# Reading a minibinder's interface with an Apiospora DUF4352 protein

The target was a DUF4352 domain-containing protein from the fungus Apiospora, and the sequence used may represent just one domain of it. The binding site spread across several strands and their neighboring loops, mixing aromatic and aliphatic side chains with lysines and exposed backbone.

Target sequence: MLFKPLALLAVALGAIYAYGKGISGLPIVRVKDSAYLTNITSVPSGFPIQNVTFSCVSERRTLTASSTPQGNTTAATSFFAFKKDTGLATFTEAEDDASAMTTGYIFFGNALFVDMNKHMEAKWVAIPVEVDGQSLFQIGWNVTTAGTIPILLNTKAPMHQ

The starting design was a helical minibinder of 63 residues: SLRLEFIRALKIFLKGIKDPEDRKEGYKEFKEDFAKALEESKDLDTFLKEFDEVAEESDKELQ

Here is the predicted structure of the unmutated complex.
Amino acid sequence: MLFKPLALLAVALGAIYAYGKGISGLPIVRVKDSAYLTNITSVPSGFPIQNVTFSCVSERRTLTASSTPQGNTTAATSFFAFKKDTGLATFTEAEDDASAMTTGYIFFGNALFVDMNKHMEAKWVAIPVEVDGQSLFQIGWNVTTAGTIPILLNTKAPMHQ
Amino acid sequence: SLRLEFIRALKIFLKGIKDPEDRKEGYKEFKEDFAKALEESKDLDTFLKEFDEVAEESDKELQ
Repeated sequence: MLFKPLALLAVALGAIYAYGKGISGLPIVRVKDSAYLTNITSVPSGFPIQNVTFSCVSERRTLTASSTPQGNTTAATSFFAFKKDTGLATFTEAEDDASAMTTGYIFFGNALFVDMNKHMEAKWVAIPVEVDGQSLFQIGWNVTTAGTIPILLNTKAPMHQ
Repeated sequence: SLRLEFIRALKIFLKGIKDPEDRKEGYKEFKEDFAKALEESKDLDTFLKEFDEVAEESDKELQ
């Protein structure tokens, strides 16, 4: 009989949505290991988008993600993070992934912040990109290249879905 | 500062709601959620006053 400690401490959040200029409550989705913003209805049928359901583990300050890889029937769990070198948001299987910030996630109200040395910050941005012919927003942290859009990540769904 | 981060978050949130009536409702919900999270804080009234000022400014700019 094995104890699953993460399941006992997790609080289900459901989807997480982005708000910002020109971005009106787009859900976080997964394509391969990267985090994007789009509605599933905005891409062609068969595009390899995975819907993501989030849970938080407040004592570990981690944000876990559940999604079903294409071709599978069983959901897999990963950690939401951003890469330390690029700031690009990603999903990793290892909580201790040295290349990424997997911890420090705190919700204040419904808004997602990161605790940076006792300073809560929300430096999320949407980066316009093209993935396999589709225009999407990729999520980044503190990315300052031209064309990025500041966003708030929030558990509240848009009022007109 | 913490205050400035929350004000910035509210401004960004409101930019993501184009319909003026939806924006008013979204602000009300954001404010309520924030107030609950800061329950029993002596700083709460100051934050809420600043939030009201931001929301009024945003409505003027986003008309």

The binder's first helix lay against target residues including Y19, F113, A122 and L152. Its second helix ran from the target loop bearing K156, M159 and H160 across to the target's F108.

Every structure and every effect on binding described here was predicted by computation, and none was measured. Each variant was built from, and compared with, the best design at that point, called the parent.

## The first helix and the target's M159 loop

The first variant was A9V+K15A+D22E. In the parent, binder A9 only grazed the target's F113 and L152, binder K15 rested against target K21, and binder D22 lay on target M159 while hydrogen bonding to H160. The prediction was a probable improvement, and this variant became the parent.

V9 now packed against target F113 and L152, plausibly filling space that alanine had left open. A15 just brushed target G20 and K21, and the change removed a positive charge from beside that lysine. The longer E22 kept the contact with target M159 and hydrogen bonded to its backbone. Elsewhere, binder I12 lost contact with target L152, as did binder F34 with target F108. Because the substitutions came together, none could take the credit alone.

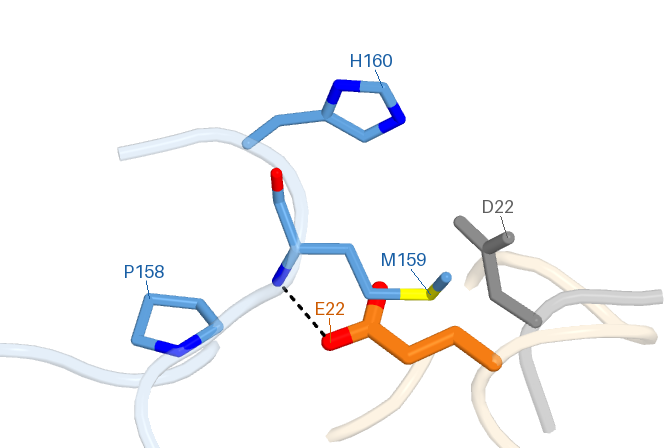
D22E beside target P158, M159 and H160, with the old side chain in gray, the new one in orange and the target's residues in blue. These views use one predicted model apiece and draw its polar contacts as dashes; the text counts only contacts that most of the models share.

Next came R8E+F13Y+E22Q. Binder R8 had hydrogen bonded to the backbone of target A122, F13 had sat against target Y19 and L152, and E22 had held the backbone of target M159. The predicted outcome was a large loss of binding. The variant could not be placed reliably on the target, so there were no new contacts to read. Reversing a charge, adding a hydroxyl to a packed ring or neutralizing an acid could each have contributed.

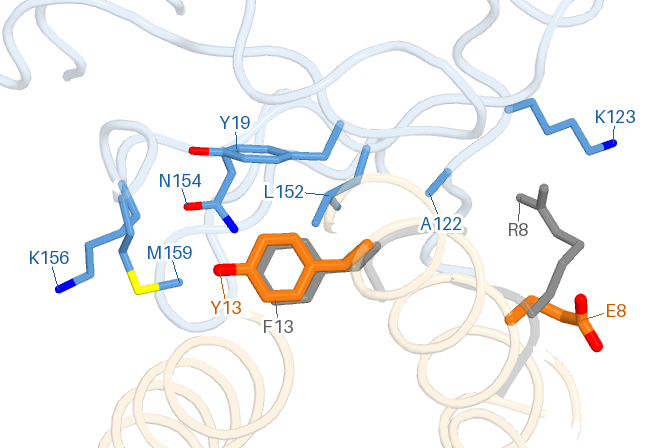
F13Y and R8E, with target residues including Y19, A122, K123 and L152.

## Along the strands, from target F108 to A122

F34W enlarged a ring on the second helix that had no steady target contact in this parent. Its predicted effect was weaker binding. W34 did reach target F108 and F113, and binder I12 regained target L152, so the contacts did not explain the decline. Perhaps the bulkier indole fitted only at some cost to the binder's own packing.

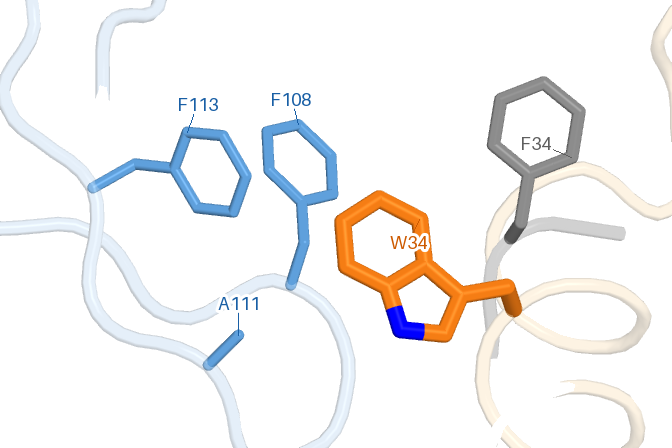
F34W near target F108, A111 and F113.

K11R exchanged one positive side chain for another at a first-helix position with no lasting hold on the target. The modelled interaction kept about the strength of the parent's, and the substitution was not carried forward. Arginine found no steady partner either, which probably explained why such a conservative change mattered so little.

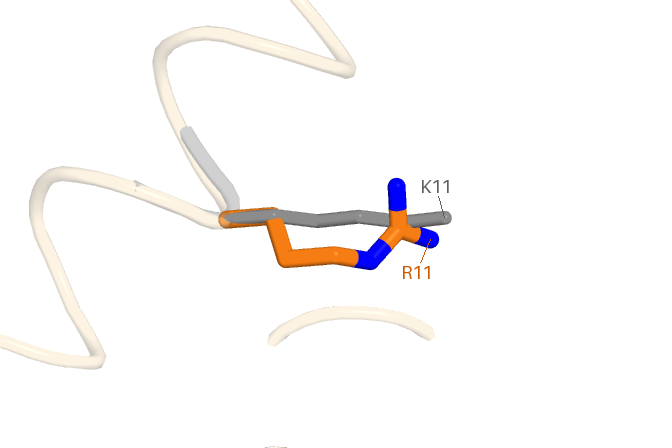
K11R on the binder, with no target residue close enough to be drawn.

R8M replaced the arginine that hydrogen bonded to the backbone of target A122. With this substitution, the complex was expected to form far less readily. No dependable bound arrangement emerged. Methionine keeps much of arginine's length but has neither its charge nor its hydrogen bond donors, suggesting that the guanidinium tip was what this position needed.

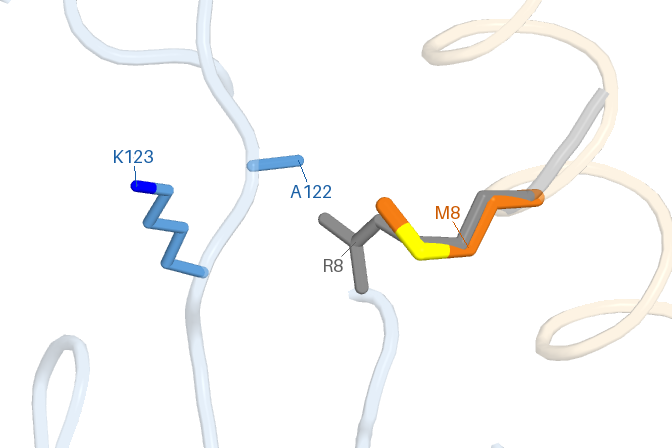
R8M beside target A122 and K123.

A37L put a larger side chain where the binder's alanine touched target F108. Relative to the parent, it made a roughly equivalent binder in the prediction, and alanine was retained. L37 rested on the same ring, and binder I12 regained target L152. The position appeared to have room for extra hydrophobic bulk without rewarding it.

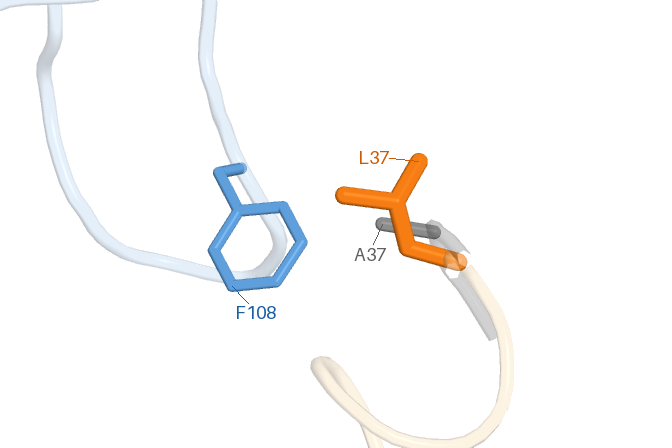
A37L next to target F108.

## The contact face of the first helix

In F6W+G16Y+E22Y, all three positions received large aromatic residues. Binder F6 had nestled against target F108 and F113, G16 had made a backbone hydrogen bond to target S24, and E22 had bonded to the backbone of target M159. The computed verdict was a probable impairment, and a large one. With no trustworthy model of the complex, the cause remained open. Crowding was plausible, particularly where tyrosine replaced a glycine lying close to the target, but so was the loss of the glutamate.

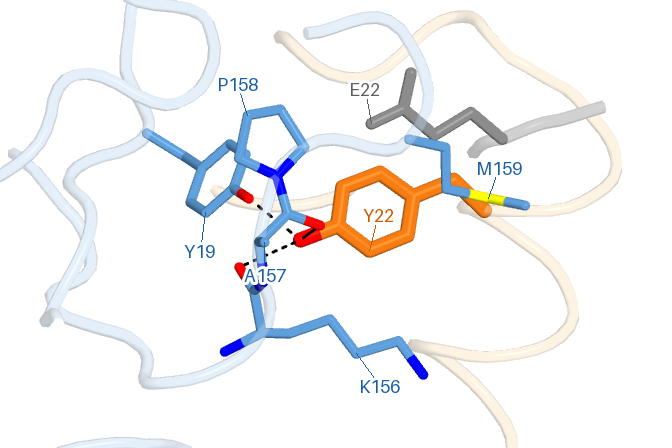
E22Y with target Y19, K156, A157, P158 and M159.

R8E+V9L+A15E altered the binder arginine bonded to target A122, the valine packed on target F113 and L152, and the alanine that skimmed target G20 and K21. The outcome was a steep loss of predicted binding. This variant also lacked a convincing placement. Given R8M, removing the arginine might have been enough, so the result said little about leucine at position 9 or glutamate at position 15.

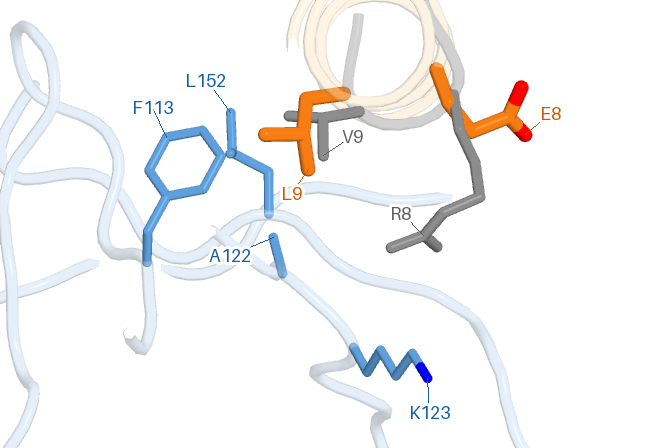
V9L and R8E with target F113, A122, K123 and L152.

## Around the turn between the first two helices

K24E reversed a charge on the binder's second helix, where the lysine had no steady contact with the target. The predicted effect was much stronger binding, and this variant became the parent.

E24 made no steady contact either. The gains appeared elsewhere: binder I12 packed on target L152, A15 on target K21, and I17 on target S24. The effect was therefore probably indirect. Glutamate may have adjusted how the binder's helices sat together, or the more negative charge may have suited a site bearing several lysines. The contacts could not settle which.

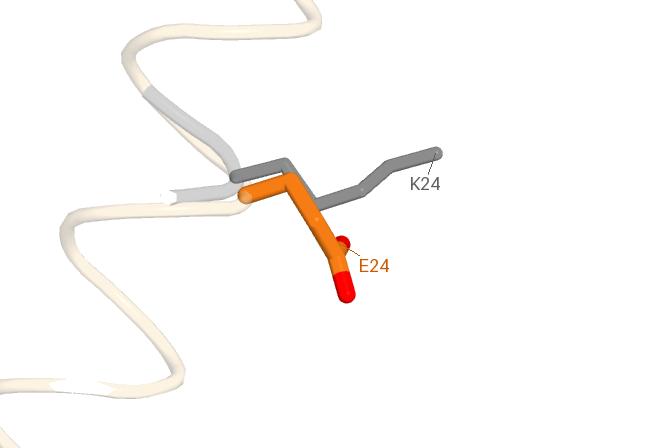
K24E on the binder, with no target residue near enough to be drawn.

A15M+D19E+E21N spanned the turn. In the new parent, binder A15 touched target K21, D19 lay against target H160 and hydrogen bonded to it, and E21 rested on target M159. The modelled interaction lost a great deal of strength against the parent.

M15 still met target K21, but neither E19 nor N21 held on to the target. Binder E22 also lost its bond to the target's M159 backbone, L2 left target F108, and I17 left target S24. Such scattered losses suggested that the binder had shifted, although no one substitution could be blamed.

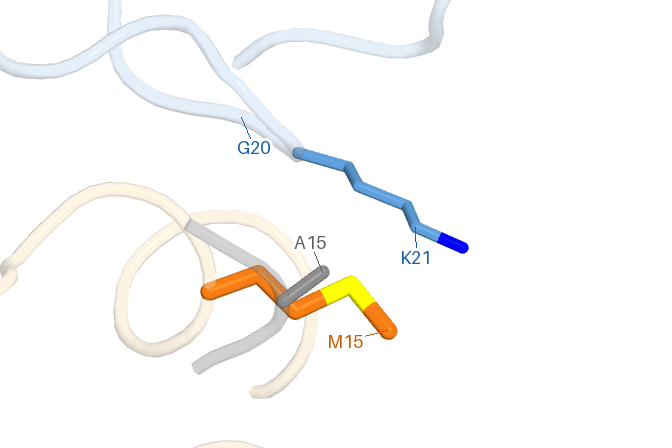
A15M beside target G20 and K21.

## The target backbone at A122 and M159

R8D placed a short acid where the binder's arginine reached the backbone of target A122. After this change, the complex was predicted to form much less readily. D8 had no stable contact, and binder L2, A15 and I17 came away from target F108, K21 and S24, respectively. Like methionine and glutamate, a charged aspartate cannot donate a side-chain hydrogen bond to a backbone carbonyl. That shared limitation offered one explanation for every replacement tried at position 8.

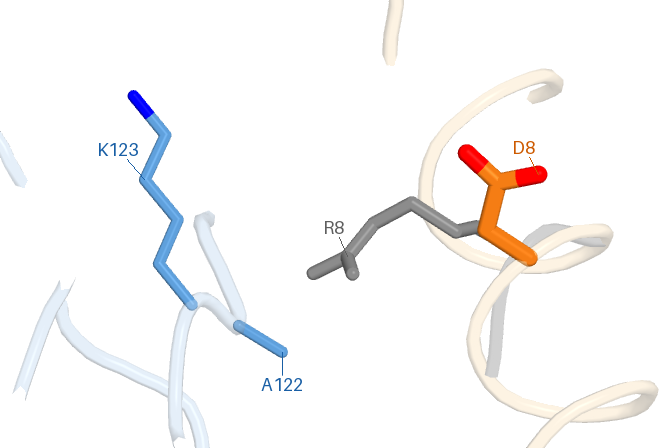
R8D beside target A122 and K123.

E22M changed only the glutamate that both packed on target M159 and bonded to its backbone. Relative to the parent, it made a far poorer predicted binder. M22 settled against target Y19 and P158 instead, while binder D19 stopped packing on target H160 and binder E25 on target M159. The new hydrophobic contacts apparently could not replace a hydrogen bond that helped align the binder with this loop.

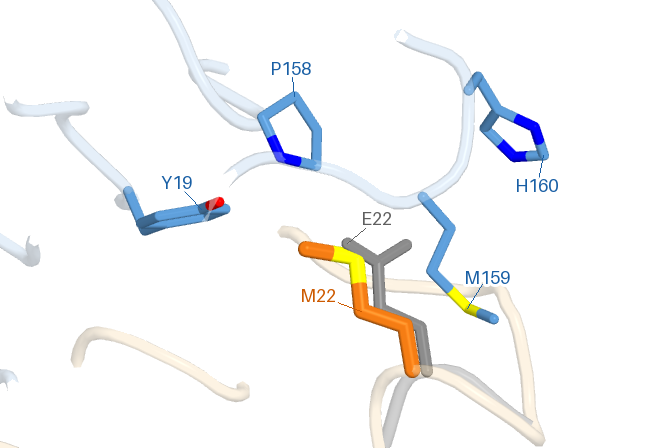
E22M among target Y19, P158, M159 and H160.

## The target's F108 patch and the binder's third helix

F34R introduced a charge at a binder ring that, in this parent, packed against target F108 and A111. The prediction was a probable, severe impairment. R34 still touched target F108 and even hydrogen bonded to its backbone, while binder I17 lost target S24. The cost of partly burying a charge in a hydrophobic patch may have outweighed the new bond. Together with F34W, this suggested that both the size and the nonpolar character of phenylalanine suited the position.

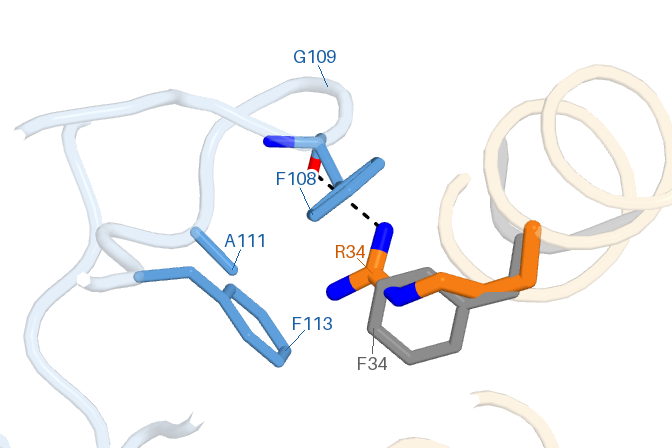
F34R with target F108, G109, A111 and F113.

T46I lay on the binder's third helix, where threonine had no steady target contact. The computed outcome was a large loss of binding. I46 did not engage the target either, yet the first helix loosened: binder L2 lost its packing on target F108, E5 on target F113, and I12 on target L152. No direct contact accounted for this, though a disturbance of the binder's fold was one possibility.

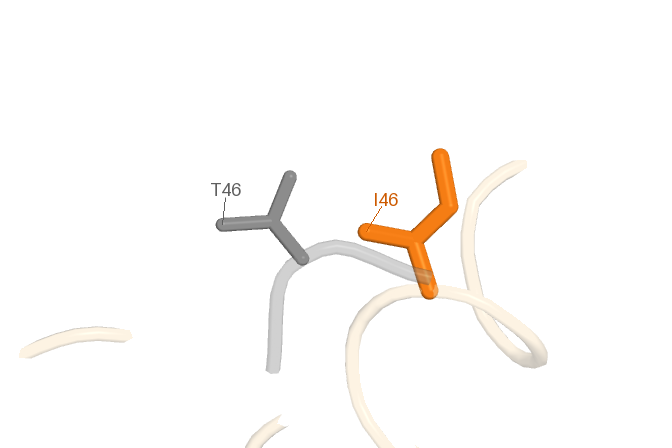
T46I on the binder, with no target residue within drawing range.

## The binder's loop and the edges of the site

D19V+E22F+A37L replaced the binder's hydrogen bonding partners for target H160 and M159 with hydrophobic residues, and enlarged the alanine on target F108. The computed effect was much weaker binding. No reliable docked structure was obtained. Since A37L alone had been neutral in an earlier parent, suspicion fell on the loss of the acids, in keeping with E22M, though their separate shares were unknown.

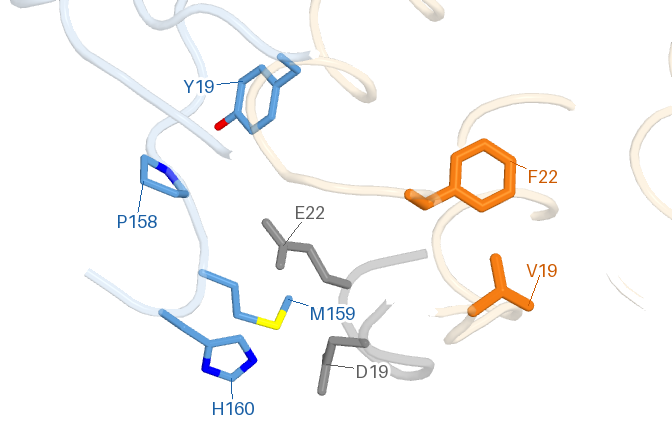
E22F and D19V, with the variant laid onto the earlier design's pose beside target Y19, P158, M159 and H160.

I17V trimmed one carbon from a binder loop residue that touched target Y19 and S24. The modelled interaction gained strength over the parent, and the substitution was carried forward. V17 kept target Y19 but no longer packed on S24, and binder F13 also lost target Y19. These losses did not explain the gain. The smaller side chain may simply have let the loop sit more comfortably.

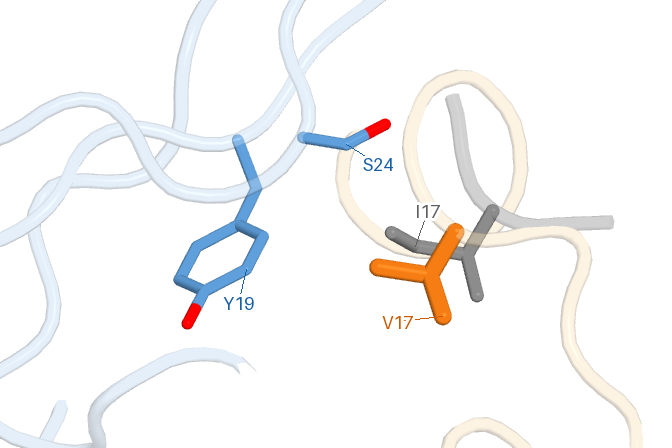
I17V beside target Y19 and S24.

D33E lengthened a second-helix acid that rested on target G109. With it, the complex was expected to form about as readily as before, and the parent was kept. E33 stayed on target G109, and binder E29 picked up a hydrogen bond to target N110. A polar bond at the edge of an interface competes with water, which may be why it brought no clear benefit.

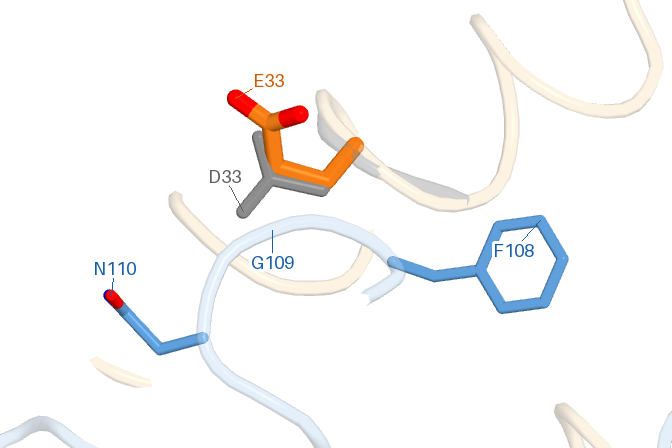
D33E near target F108, G109 and N110.

## The whole interface

The best design overall carried A9V+K15A+I17V+D22E+K24E. Its predicted binding was far better than the starting design's, and its interface was modelled with confidence.

Final sequence: SLRLEFIRVLKIFLAGVKDPEEREEGYKEFKEDFAKALEESKDLDTFLKEFDEVAEESDKELQ

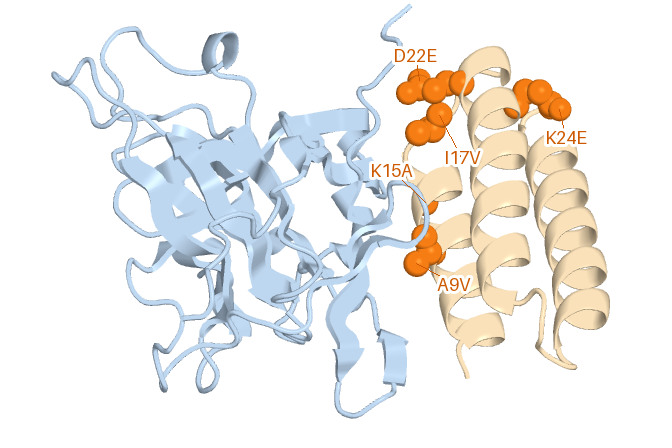
The whole final complex, with the target in pale blue, the binder in pale orange and the side chains that differ from the start as orange spheres.

The predictions favored a hydrophobic face laid across the target's strands. Binder L2, F6, F34 and A37 gathered around target F108, while binder V9, I12, F13 and F30 covered target L152. Most of these were never varied alone, so their roles were inferred from the structure. Phenylalanine was preferred to tryptophan or arginine at binder position 34, valine to isoleucine at 17, and position 37 accepted either alanine or leucine.

Around that face, the predictions favored polar side chains able to reach the target's backbone: arginine at binder position 8 for target A122, and glutamate at 22 for target M159. Binder E5 also bonded to the target's A122 backbone, and binder E25 and E29 formed salt bridges with target K156. V9, A15 and E22 were favored over the starting residues as a group. Away from direct contact, glutamate was strongly preferred to lysine at binder position 24, and threonine to isoleucine at 46.

By these predictions, the changes to avoid were removing the binder's R8, trading the acids that faced the target's M159 loop for hydrophobic residues, and putting extra bulk or a positive charge at position 34.